# Antibody Fv variants against a YcfA family protein

The target is a YcfA family protein from Enterobacterales.

Target sequence (residues carry no prefix): MIFYKLIPLKYREVVRALANLGFEMKPKKGTSHEQWIKKEDGHKWVVTVDKSHAPFSRDLIKSMAKQAGMSAKRFHSLCKGTISCDEVLADGLSRD

Starting Fv (heavy chain H: and light chain L:, each numbered sequentially): VH: QVQLVQSGAEVKKPGSSVKVSCKASGGNFEYWSIHWVRQAPGQGLEWMGIILIFIDYPYYNQRFKGRVTITADESTSTAYMELSSLRSEDTAVYYCARSDFVGLYYNYDDVWGQGTLVTVSS VL: DIVMTQTPLSLSVTPGQPASISCRSSQSFRSRERESQIHWYLQKPGQSPQLLIYEVSNRFSGVPDRFSGSGSGTDFTLKISRVEAEDVGVYYCMQSAANPTTFGQGTKLEIK

Predicted structure:
């Protein structure tokens, strides 16, 4: 049986990827739980990020990826920056 | 009440750099996004970039081709914009403005600084 | 980049008369939620810009109710029901739905 090995993700890697994917967050005092929200085409994605659990391990990566509507492998690659965020680059706009 | 106070006017030579400061008061600076917008004499507004203070991460308008650097210091509630390799066409009033969202879009600027005139001449 | 085109670029209005400013995006936005990210600013002579309308139609705090915003798709409008002398300045629309954020070229409002 072959397991995917996911290197733990830092908090900054996750929230930067979420911002690049078009999620937004309004900070709340007194909690480490953050809700990163994206609304598009009548759909709402909510990724819960708990800074106190960073670096995030495999199970948390899978959970956040599911909440973001993508595979754990794609989500991890976007967080590490090994693939680009196409949604931020839509309509020919370039990060570079 | 929320206020943004910018550093004073500057006169610069072509090829040099300028760093404009934007000091915030009257709110929770760490929860804000700070935009930088410039206005050449007699011209419209041009967005330069944004810093998401909470995650300490800047995003830039690519037309400046890496000449702009946006930073923030939470301990002094101050944002900075540095523009390098100045040209005469960089002569403008530079504004900072805030929004209380953390994200690249869904932002609008409800408080503006007073502006900083930067003049680039040889 | 999304180009926001304002019309007219200049407007001369008799006090008490209405004014209307159009803002059109060069591209459709990807969703209704992104269409909502159209905002209006006024820059009075010698001042910084100030927010008037956010998210198409919401008046910002302290903005008189003679200002209203509307629109959808690629076409957005700012209306002033009765222009007053204090309304002189340059009006800008702005989109924050796509990177980079862009402004319209401005509409100068003057009193006749």
């Amino acid at each position: 049986m072959i397991f995917y090995k996911l290197i733990p993700l830092k908090y900054r890697e996750v929230v930067r990827a979420l911002a690049n994917l078009g999620f937004e967050m309004k900070p709340k005092k007194g909690t480490s739980h953050e809700q990163w929200i994206k609304k598009e085409d009548g759909h709402k994605w909510v990724v819960t990020v708990d800074k106190s659990h960073a670096p995030f391990s495999r199970d948390l990566i899978k959970s956040m990826a599911k909440q973001a509507g993508m595979s754990a492998k794609r989500f991890h690659s976007l967080c590490k920056g090994t693939i680009s965020c196409d949604e931020v680059l839509a309509d020919g706009l370039s990060r570079d | 009440q929320v206020q943004l106070v910018q550093s004073g006017a500057e006169v610069k030579k072509p090829g040099s750099s300028v760093k404009v400061s934007c000091k915030a008061s009257g709110g929770n600076f760490e929860y804000w996004s700070i935009h930088w917008v410039r206005q050449a004499p007699g011209q419209g507004l041009e967005w330069m970039g944004i810093i998401l203070i909470f995650i300490d991460y800047p995003y830039y308008n690519q037309r400046f081709k890496g000449r702009v650097t946006i930073t923030a210091d939470e301990s002094t509630s101050t944002a900075y914009m540095e523009l390098s390799s100045l040209r005469s066409e960089d002569t403008a009033v530079y504004y900072c403005a805030r929004s209380d969202f953390v994200g690249l879009y869904y932002n609008y600027d409800d408080v503006w600084g007073q502006g900083t005139l930067v003049t680039v001449s040889s | 980049d999304i180009v926001m085109t304002q019309t007219p670029l200049s407007l001369s209005v008799t006090p008490g008369q209405p004014a209307s400013i159009s803002c059109r995006s060069s591209q459709s936005f990807r969703s209704r939620e992104r269409e909502s990210q159209i905002h209006w600013y006024l820059q009075k002579p010698g001042q910084s810009p100030q927010l008037l309308i956010y998210e198409v139609s919401n008046r910002f705090s302290g903005v008189p109710d003679r200002f209203s915003g509307s629109g959808s798709g690629t076409d957005f409008t700012l209306k002033i029901s009765r222009v007053e002398a204090e309304d002189v300045g340059v009006y800008y629309c702005m989109q924050s739905a796509a990177n980079p954020t862009t402004f319209g070229q401005g509409t100068k409002l003057e009193i006749k």

All structures and binding effects described here are predicted by computation, and none has been measured.

## Step 1: H:G103A

H:G103A, in CDR-H3, is predicted to be severely damaging. The glycine only grazes F23 and E24, and the alanine variant has no reliable pose. Such faint contacts do not explain the loss. The starting design remains the running best.

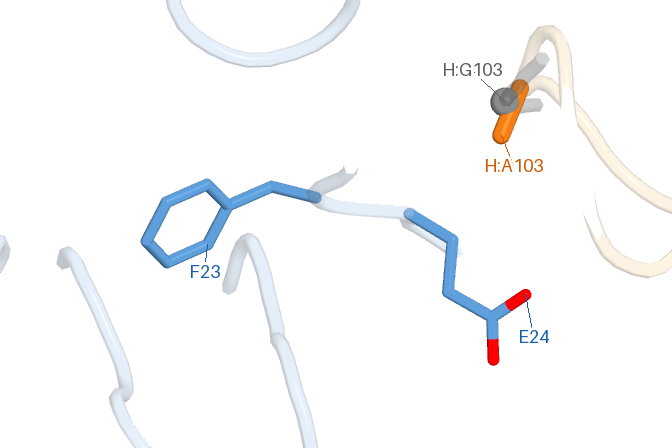
H:G103A overlaid on the earlier pose near F23 and E24, with the old residue gray, the new one orange and the target's residues blue. Throughout, dashed lines are the polar contacts of just the one model drawn; the text counts only contacts that most of the models share.

## Step 2: L:P100Y

L:P100Y is predicted to be tolerated, without gain, and is not kept. Neither proline nor tyrosine touches the target steadily from this CDR-L3 position, which probably explains the indifference.

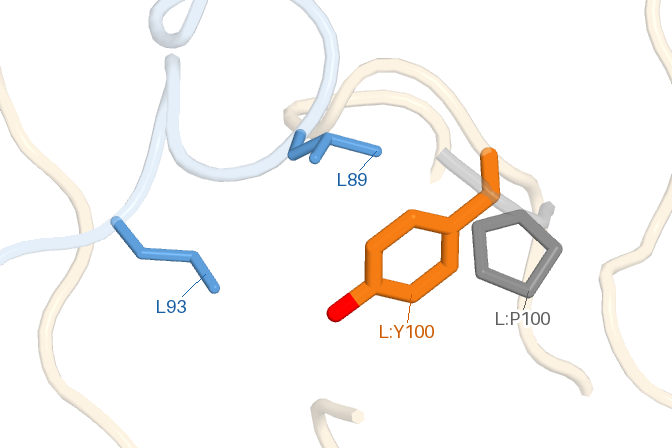
L:P100Y with target residues L89 and L93.

## Step 3: L:A98M

With L:A98M in CDR-L3, predicted affinity holds level, so the running best stands. Alanine brushes the target's L93, while methionine finds no lasting contact. L:R34 moves its salt bridge from E40 to E87, L:S31 loses its hydrogen bond to E40, and L:N99 settles against L93. These changes may cancel out.

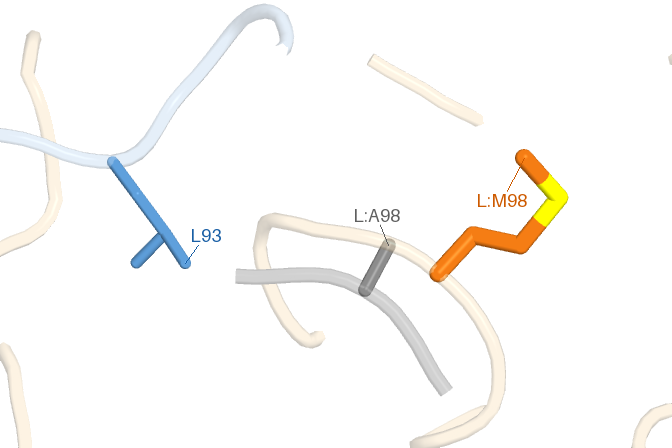
L:A98M with target residue L93.

## Step 4: H:I55G + H:D100G

The modelled interaction gets much weaker with H:I55G + H:D100G, and both are dropped. H:I55 in CDR-H2 rests on V15 and W36 and makes a backbone hydrogen bond to R12, whereas H:D100 in CDR-H3 has no steady partner. The variant cannot be placed with confidence. Lost hydrophobic packing is a plausible cause, but neither mutation is tested alone.

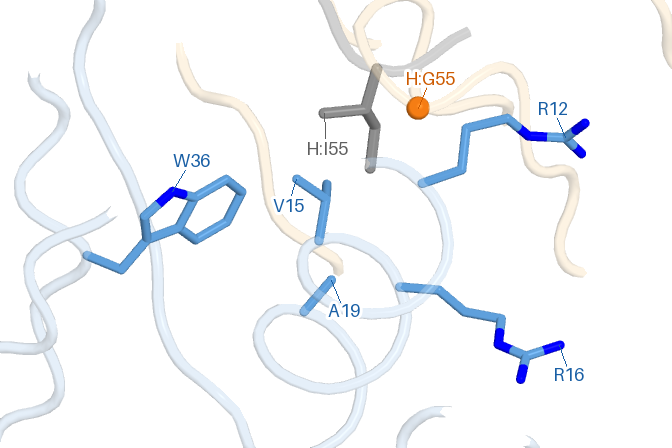
H:I55G with R12, V15, R16, A19 and W36.

## Step 5: H:N28D

H:N28D, in CDR-H1, leaves predicted affinity about the same and is not adopted. Asparagine has no stable contact, while aspartate forms a salt bridge with K29. The pairing may only just repay the cost of drawing both charges away from water.

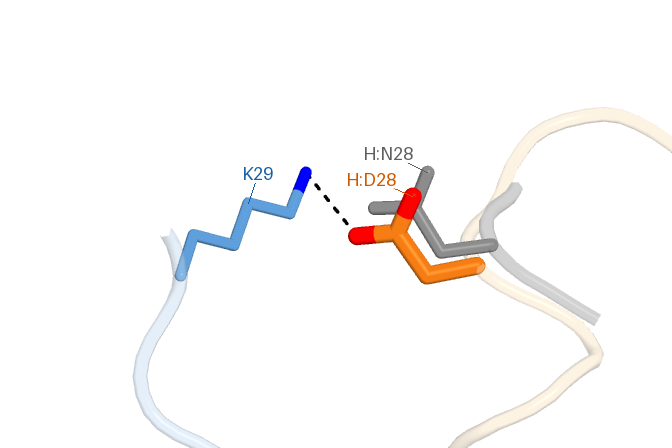
H:N28D with K29.

## Step 6: L:E33Y

Predicted affinity falls with L:E33Y, so glutamate stays. From CDR-L1 it lies against K39 and E40 and hydrogen bonds to the backbone of loop residues D41 and G42. Tyrosine yields no trustworthy pose, perhaps because its bulky ring cannot replace a carboxylate as a partner for that backbone.

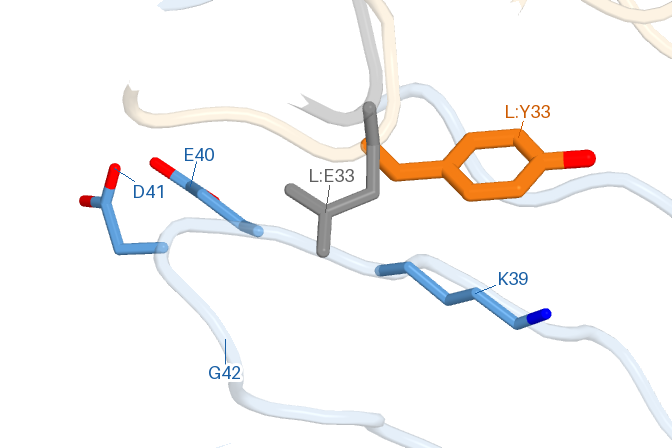
L:E33Y with K39, E40, D41 and G42.

## Step 7: H:F101H + H:V102Y

The CDR-H3 pair H:F101H + H:V102Y is predicted to be highly damaging and is rejected. H:F101 only skims E24 and M25, but H:V102 hydrogen bonds backbone to backbone with strand residue M25 and nestles against M25 and W36. No dependable pose emerges for the variant. Tyrosine may be too large here, though the histidine could also contribute.

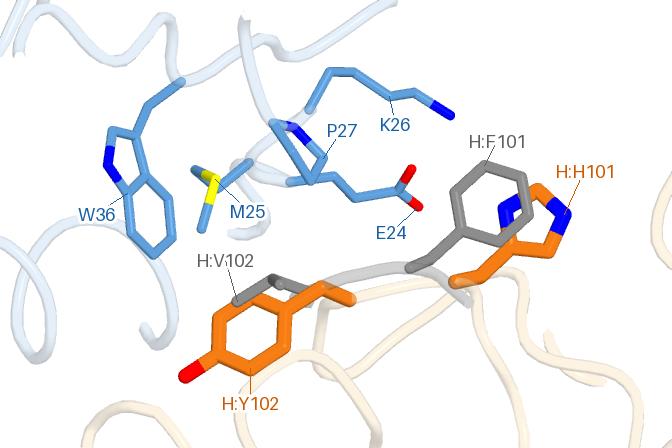
H:F101H + H:V102Y with E24, M25, K26, P27 and W36.

## Step 8: H:Y105N

H:Y105N, in CDR-H3, is predicted to be tolerated but does not displace the running best. Tyrosine lies over G22, whereas asparagine lightly touches E24. The aromatic ring therefore seems dispensable.

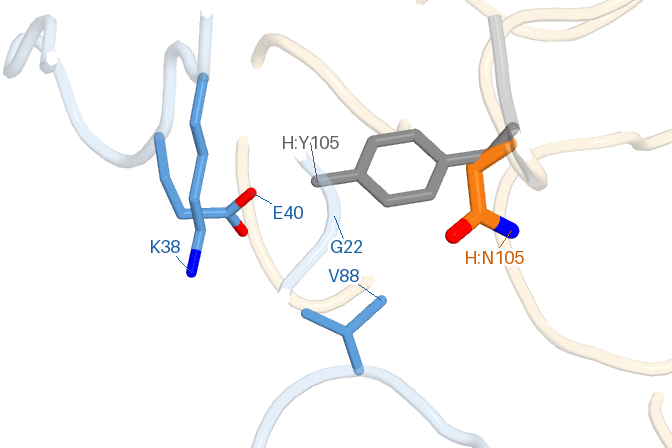
H:Y105N with G22, K38, E40 and V88.

## Step 9: H:V102L

Predicted affinity falls sharply with H:V102L, and valine is retained. Its backbone bond to M25 and its fit against M25 and W36 give way to an uncertain pose. Leucine is also hydrophobic, so its extra length or different branching is the likely problem.

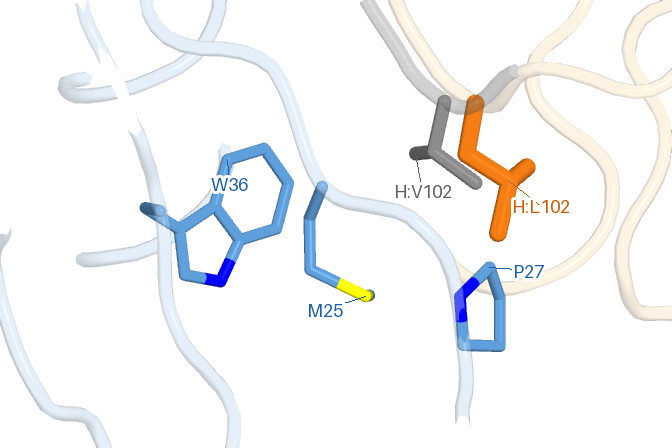
H:V102L overlaid on the earlier pose, with M25, P27 and W36.

## Step 10: L:R30K

The modelled interaction is about as strong with L:R30K, which is not kept. The CDR-L1 arginine leans on A90, while lysine grazes E40, D41 and D91 in a shifted pose. With the positive charge preserved, the A90 contact appears to matter little.

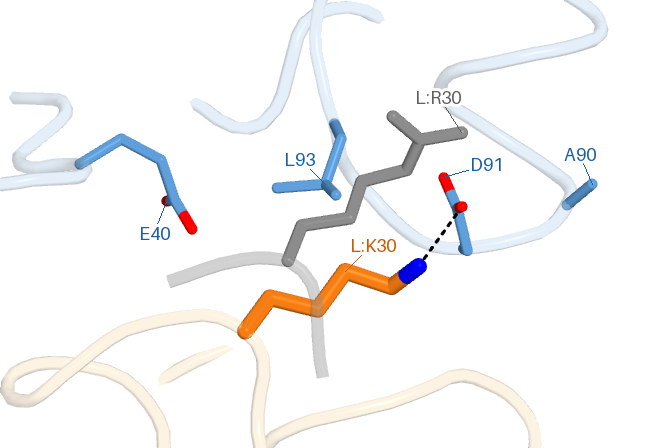
L:R30K with target residues E40, A90, D91 and L93.

## Step 11: L:E33D

L:E33D is predicted to be damaging and is set aside. Glutamate reaches the backbone of D41 and G42, but the aspartate variant has no convincing placement. Aspartate has the same charge and is one methylene shorter, which suggests that reach matters here.

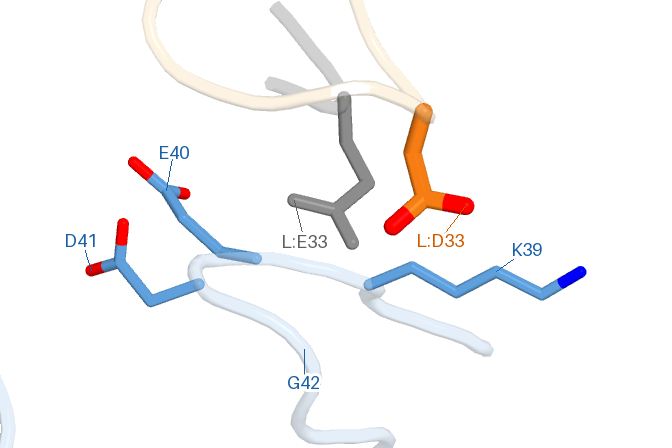
L:E33D with K39, E40, D41 and G42.

## Step 12: H:Y105E

H:Y105E makes the modelled interaction far weaker, so tyrosine stays. The ring covers G22, and with glutamate the pose becomes unreliable. Since neutral asparagine is tolerated, the likelier cause is the negative charge, possibly repelled by E24 or E40.

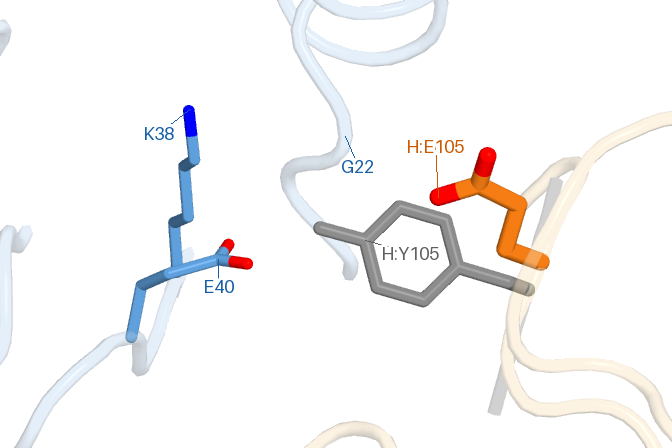
H:Y105E overlaid on the earlier pose, with G22, K38 and E40.

## Step 13: H:F54K

H:F54K, in CDR-H2, is predicted to be advantageous and becomes the running best. Phenylalanine sits against M25 and E34. Lysine instead lies along Y11 and forms a salt bridge with E34, although it also approaches the like charge of K51.

Nearby, H:D56 trades its backbone hydrogen bond to R12 for a salt bridge, H:I55 exchanges contact with W36 for R16, and H:Y31 gains M25. Better charge pairing may underlie the improvement.

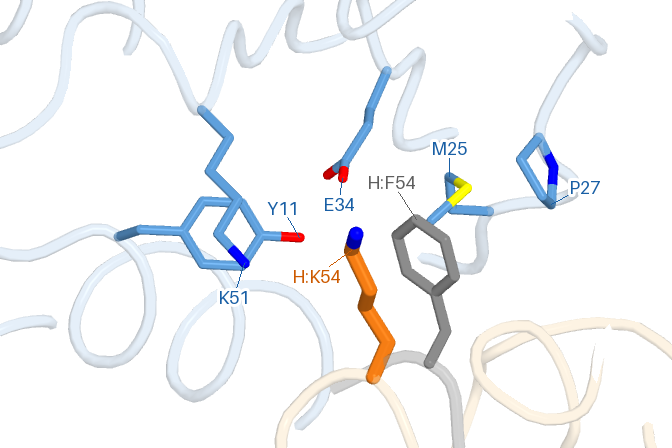
H:F54K with Y11, M25, P27, E34 and K51.

## Step 14: H:Y31I + H:Y106L

Against the new running best, predicted affinity falls with H:Y31I + H:Y106L, and neither is kept. In CDR-H1, isoleucine retains the tyrosine's contact with P27 but loses M25. In CDR-H3, leucine still meets E24 but lacks the hydroxyl to hydrogen bond with E40.

The salt bridge from H:D56 to R12 also goes, while H:K54 gains M25 and H:V102 gains P27. The polar losses may outweigh the new packing, but the blame cannot be divided between the mutations.

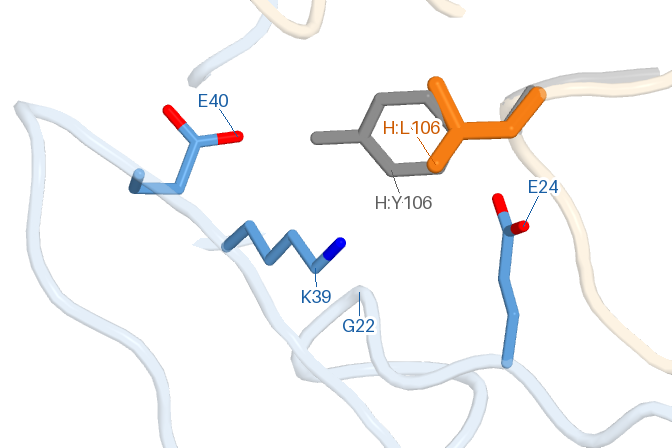
H:Y106L with G22, E24, K39 and E40.

## Step 15: H:V102N

The modelled interaction gets weaker with H:V102N, leaving the running best unchanged. Asparagine preserves the backbone bond to M25 but rests on M25 in place of W36. Among other shifts, H:I55 regains W36, and H:K54 loses Y11 and its E34 salt bridge. A polar amide probably suits this hydrophobic patch less well than valine does.

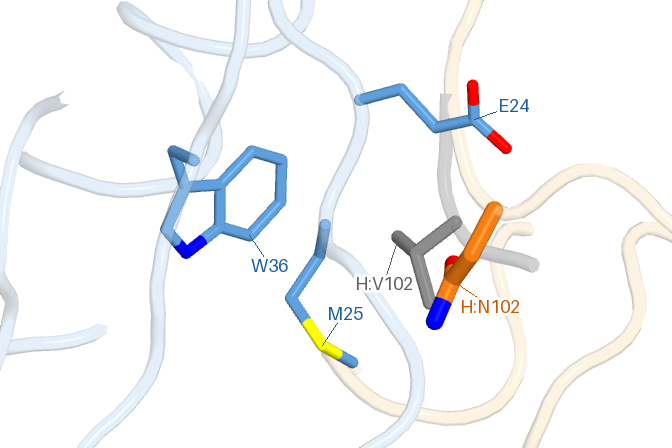
H:V102N with E24, M25 and W36.

## Step 16: H:G103A + L:N99H

Predicted affinity rises with H:G103A + L:N99H, and both join H:F54K in the running best. Alanine presses against E24, which glycine only brushes. In CDR-L3, asparagine's faint contact with D91 disappears, and histidine has no steady partner.

H:I55 gains W36 and a backbone hydrogen bond to R16, and H:D56 packs against R12. Meanwhile H:K54 loses Y11 and its E34 salt bridge, and H:Y59 loses its hydrogen bond to N20.

H:G103A alone is predicted to be severely damaging in the starting design, so its effect seems to depend on H:F54K, L:N99H or both. The contacts do not reveal which.

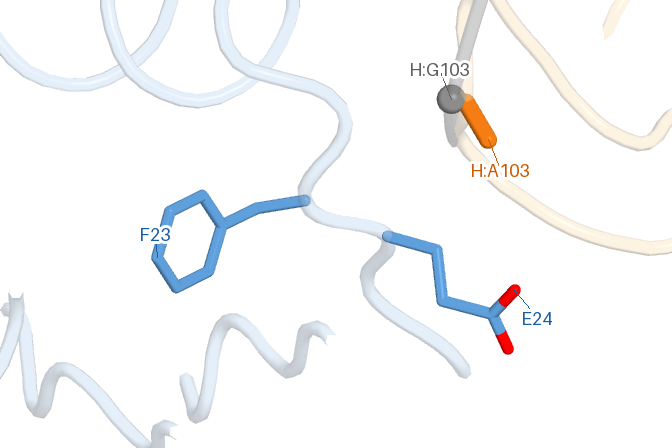
H:G103A with F23 and E24.

## Step 17: H:F101K

The modelled interaction gets stronger with H:F101K, which is carried forward. Phenylalanine rests on K26, whereas lysine lies against E24. A positive charge beside this acidic strand residue is plausibly favorable, although no salt bridge appears. The gain comes even though H:I55 loses its R16 contacts and H:D56 stops packing against R12.

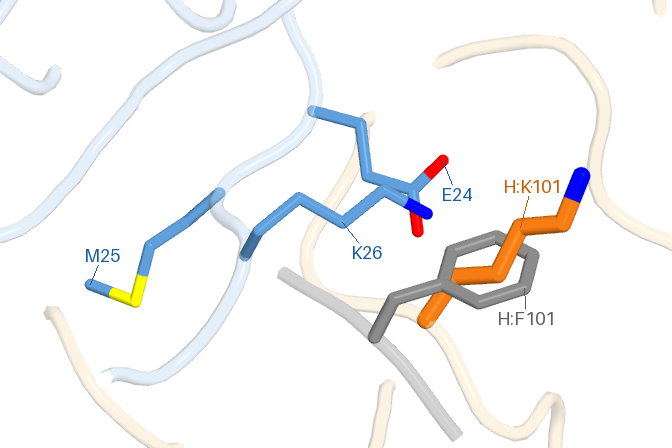
H:F101K with E24, M25 and K26.

## Step 18: H:L52I + L:S31G

H:L52I + L:S31G is predicted to be tolerated, with no gain, and is not adopted. In CDR-H2, leucine and isoleucine both just reach A19. In CDR-L1, glycine gives up serine's hydrogen bond and packing with E40 and merely skims D41. A new salt bridge from H:K101 to E24 may offset that loss.

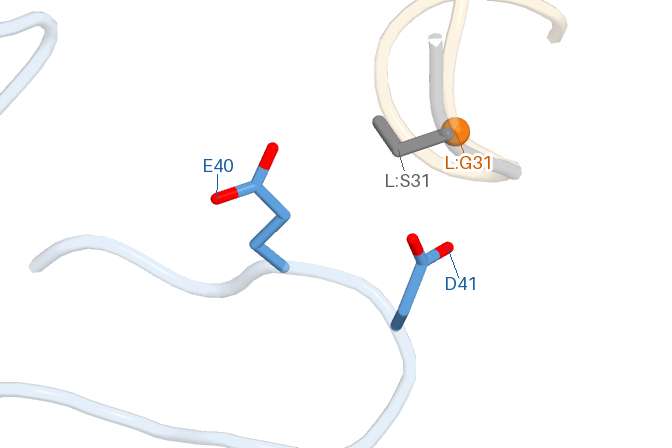
L:S31G with E40 and D41.

## H:F54K + H:F101K + H:G103A + L:N99H

The best design overall carries these four mutations. Its predicted interaction is far stronger than that of the starting design, and its interface is modelled with confidence.

Final sequence: VH: QVQLVQSGAEVKKPGSSVKVSCKASGGNFEYWSIHWVRQAPGQGLEWMGIILIKIDYPYYNQRFKGRVTITADESTSTAYMELSSLRSEDTAVYYCARSDKVALYYNYDDVWGQGTLVTVSS VL: DIVMTQTPLSLSVTPGQPASISCRSSQSFRSRERESQIHWYLQKPGQSPQLLIYEVSNRFSGVPDRFSGSGSGTDFTLKISRVEAEDVGVYYCMQSAAHPTTFGQGTKLEIK

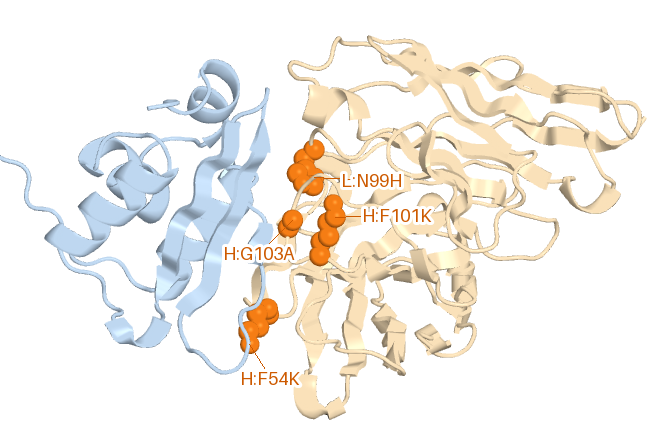
The whole final complex, with the target pale blue, the binder pale orange and the side chains that differ from the start as orange spheres.

## What the target wants from a binder

The predictions favor a CDR-H3 that fits closely along the strand at E24 and M25. H:V102 supplies a backbone hydrogen bond and a compact hydrophobic side chain, and lysine is preferred to phenylalanine at H:101. H:A103 also meets E24, but is supported only alongside H:K54 and L:H99.

In CDR-H2, they favor lysine over phenylalanine at H:54, though its E34 salt bridge does not persist, and probably a hydrophobic H:I55 against V15 and W36. H:Y57 and CDR-H3's H:L104 cover the helix around A19 and N20, but are not varied. In CDR-L1, glutamate is preferred at L:33 for reaching the D41 backbone, while L:R34 pairs with E40.

The predictions argue against larger or polar residues at H:102, a negative charge at H:105, and tyrosine or aspartate at L:33. They also disfavor H:I55G + H:D100G and H:Y31I + H:Y106L. The mutations tried at H:28, L:30, L:98 and L:100 make little predicted difference.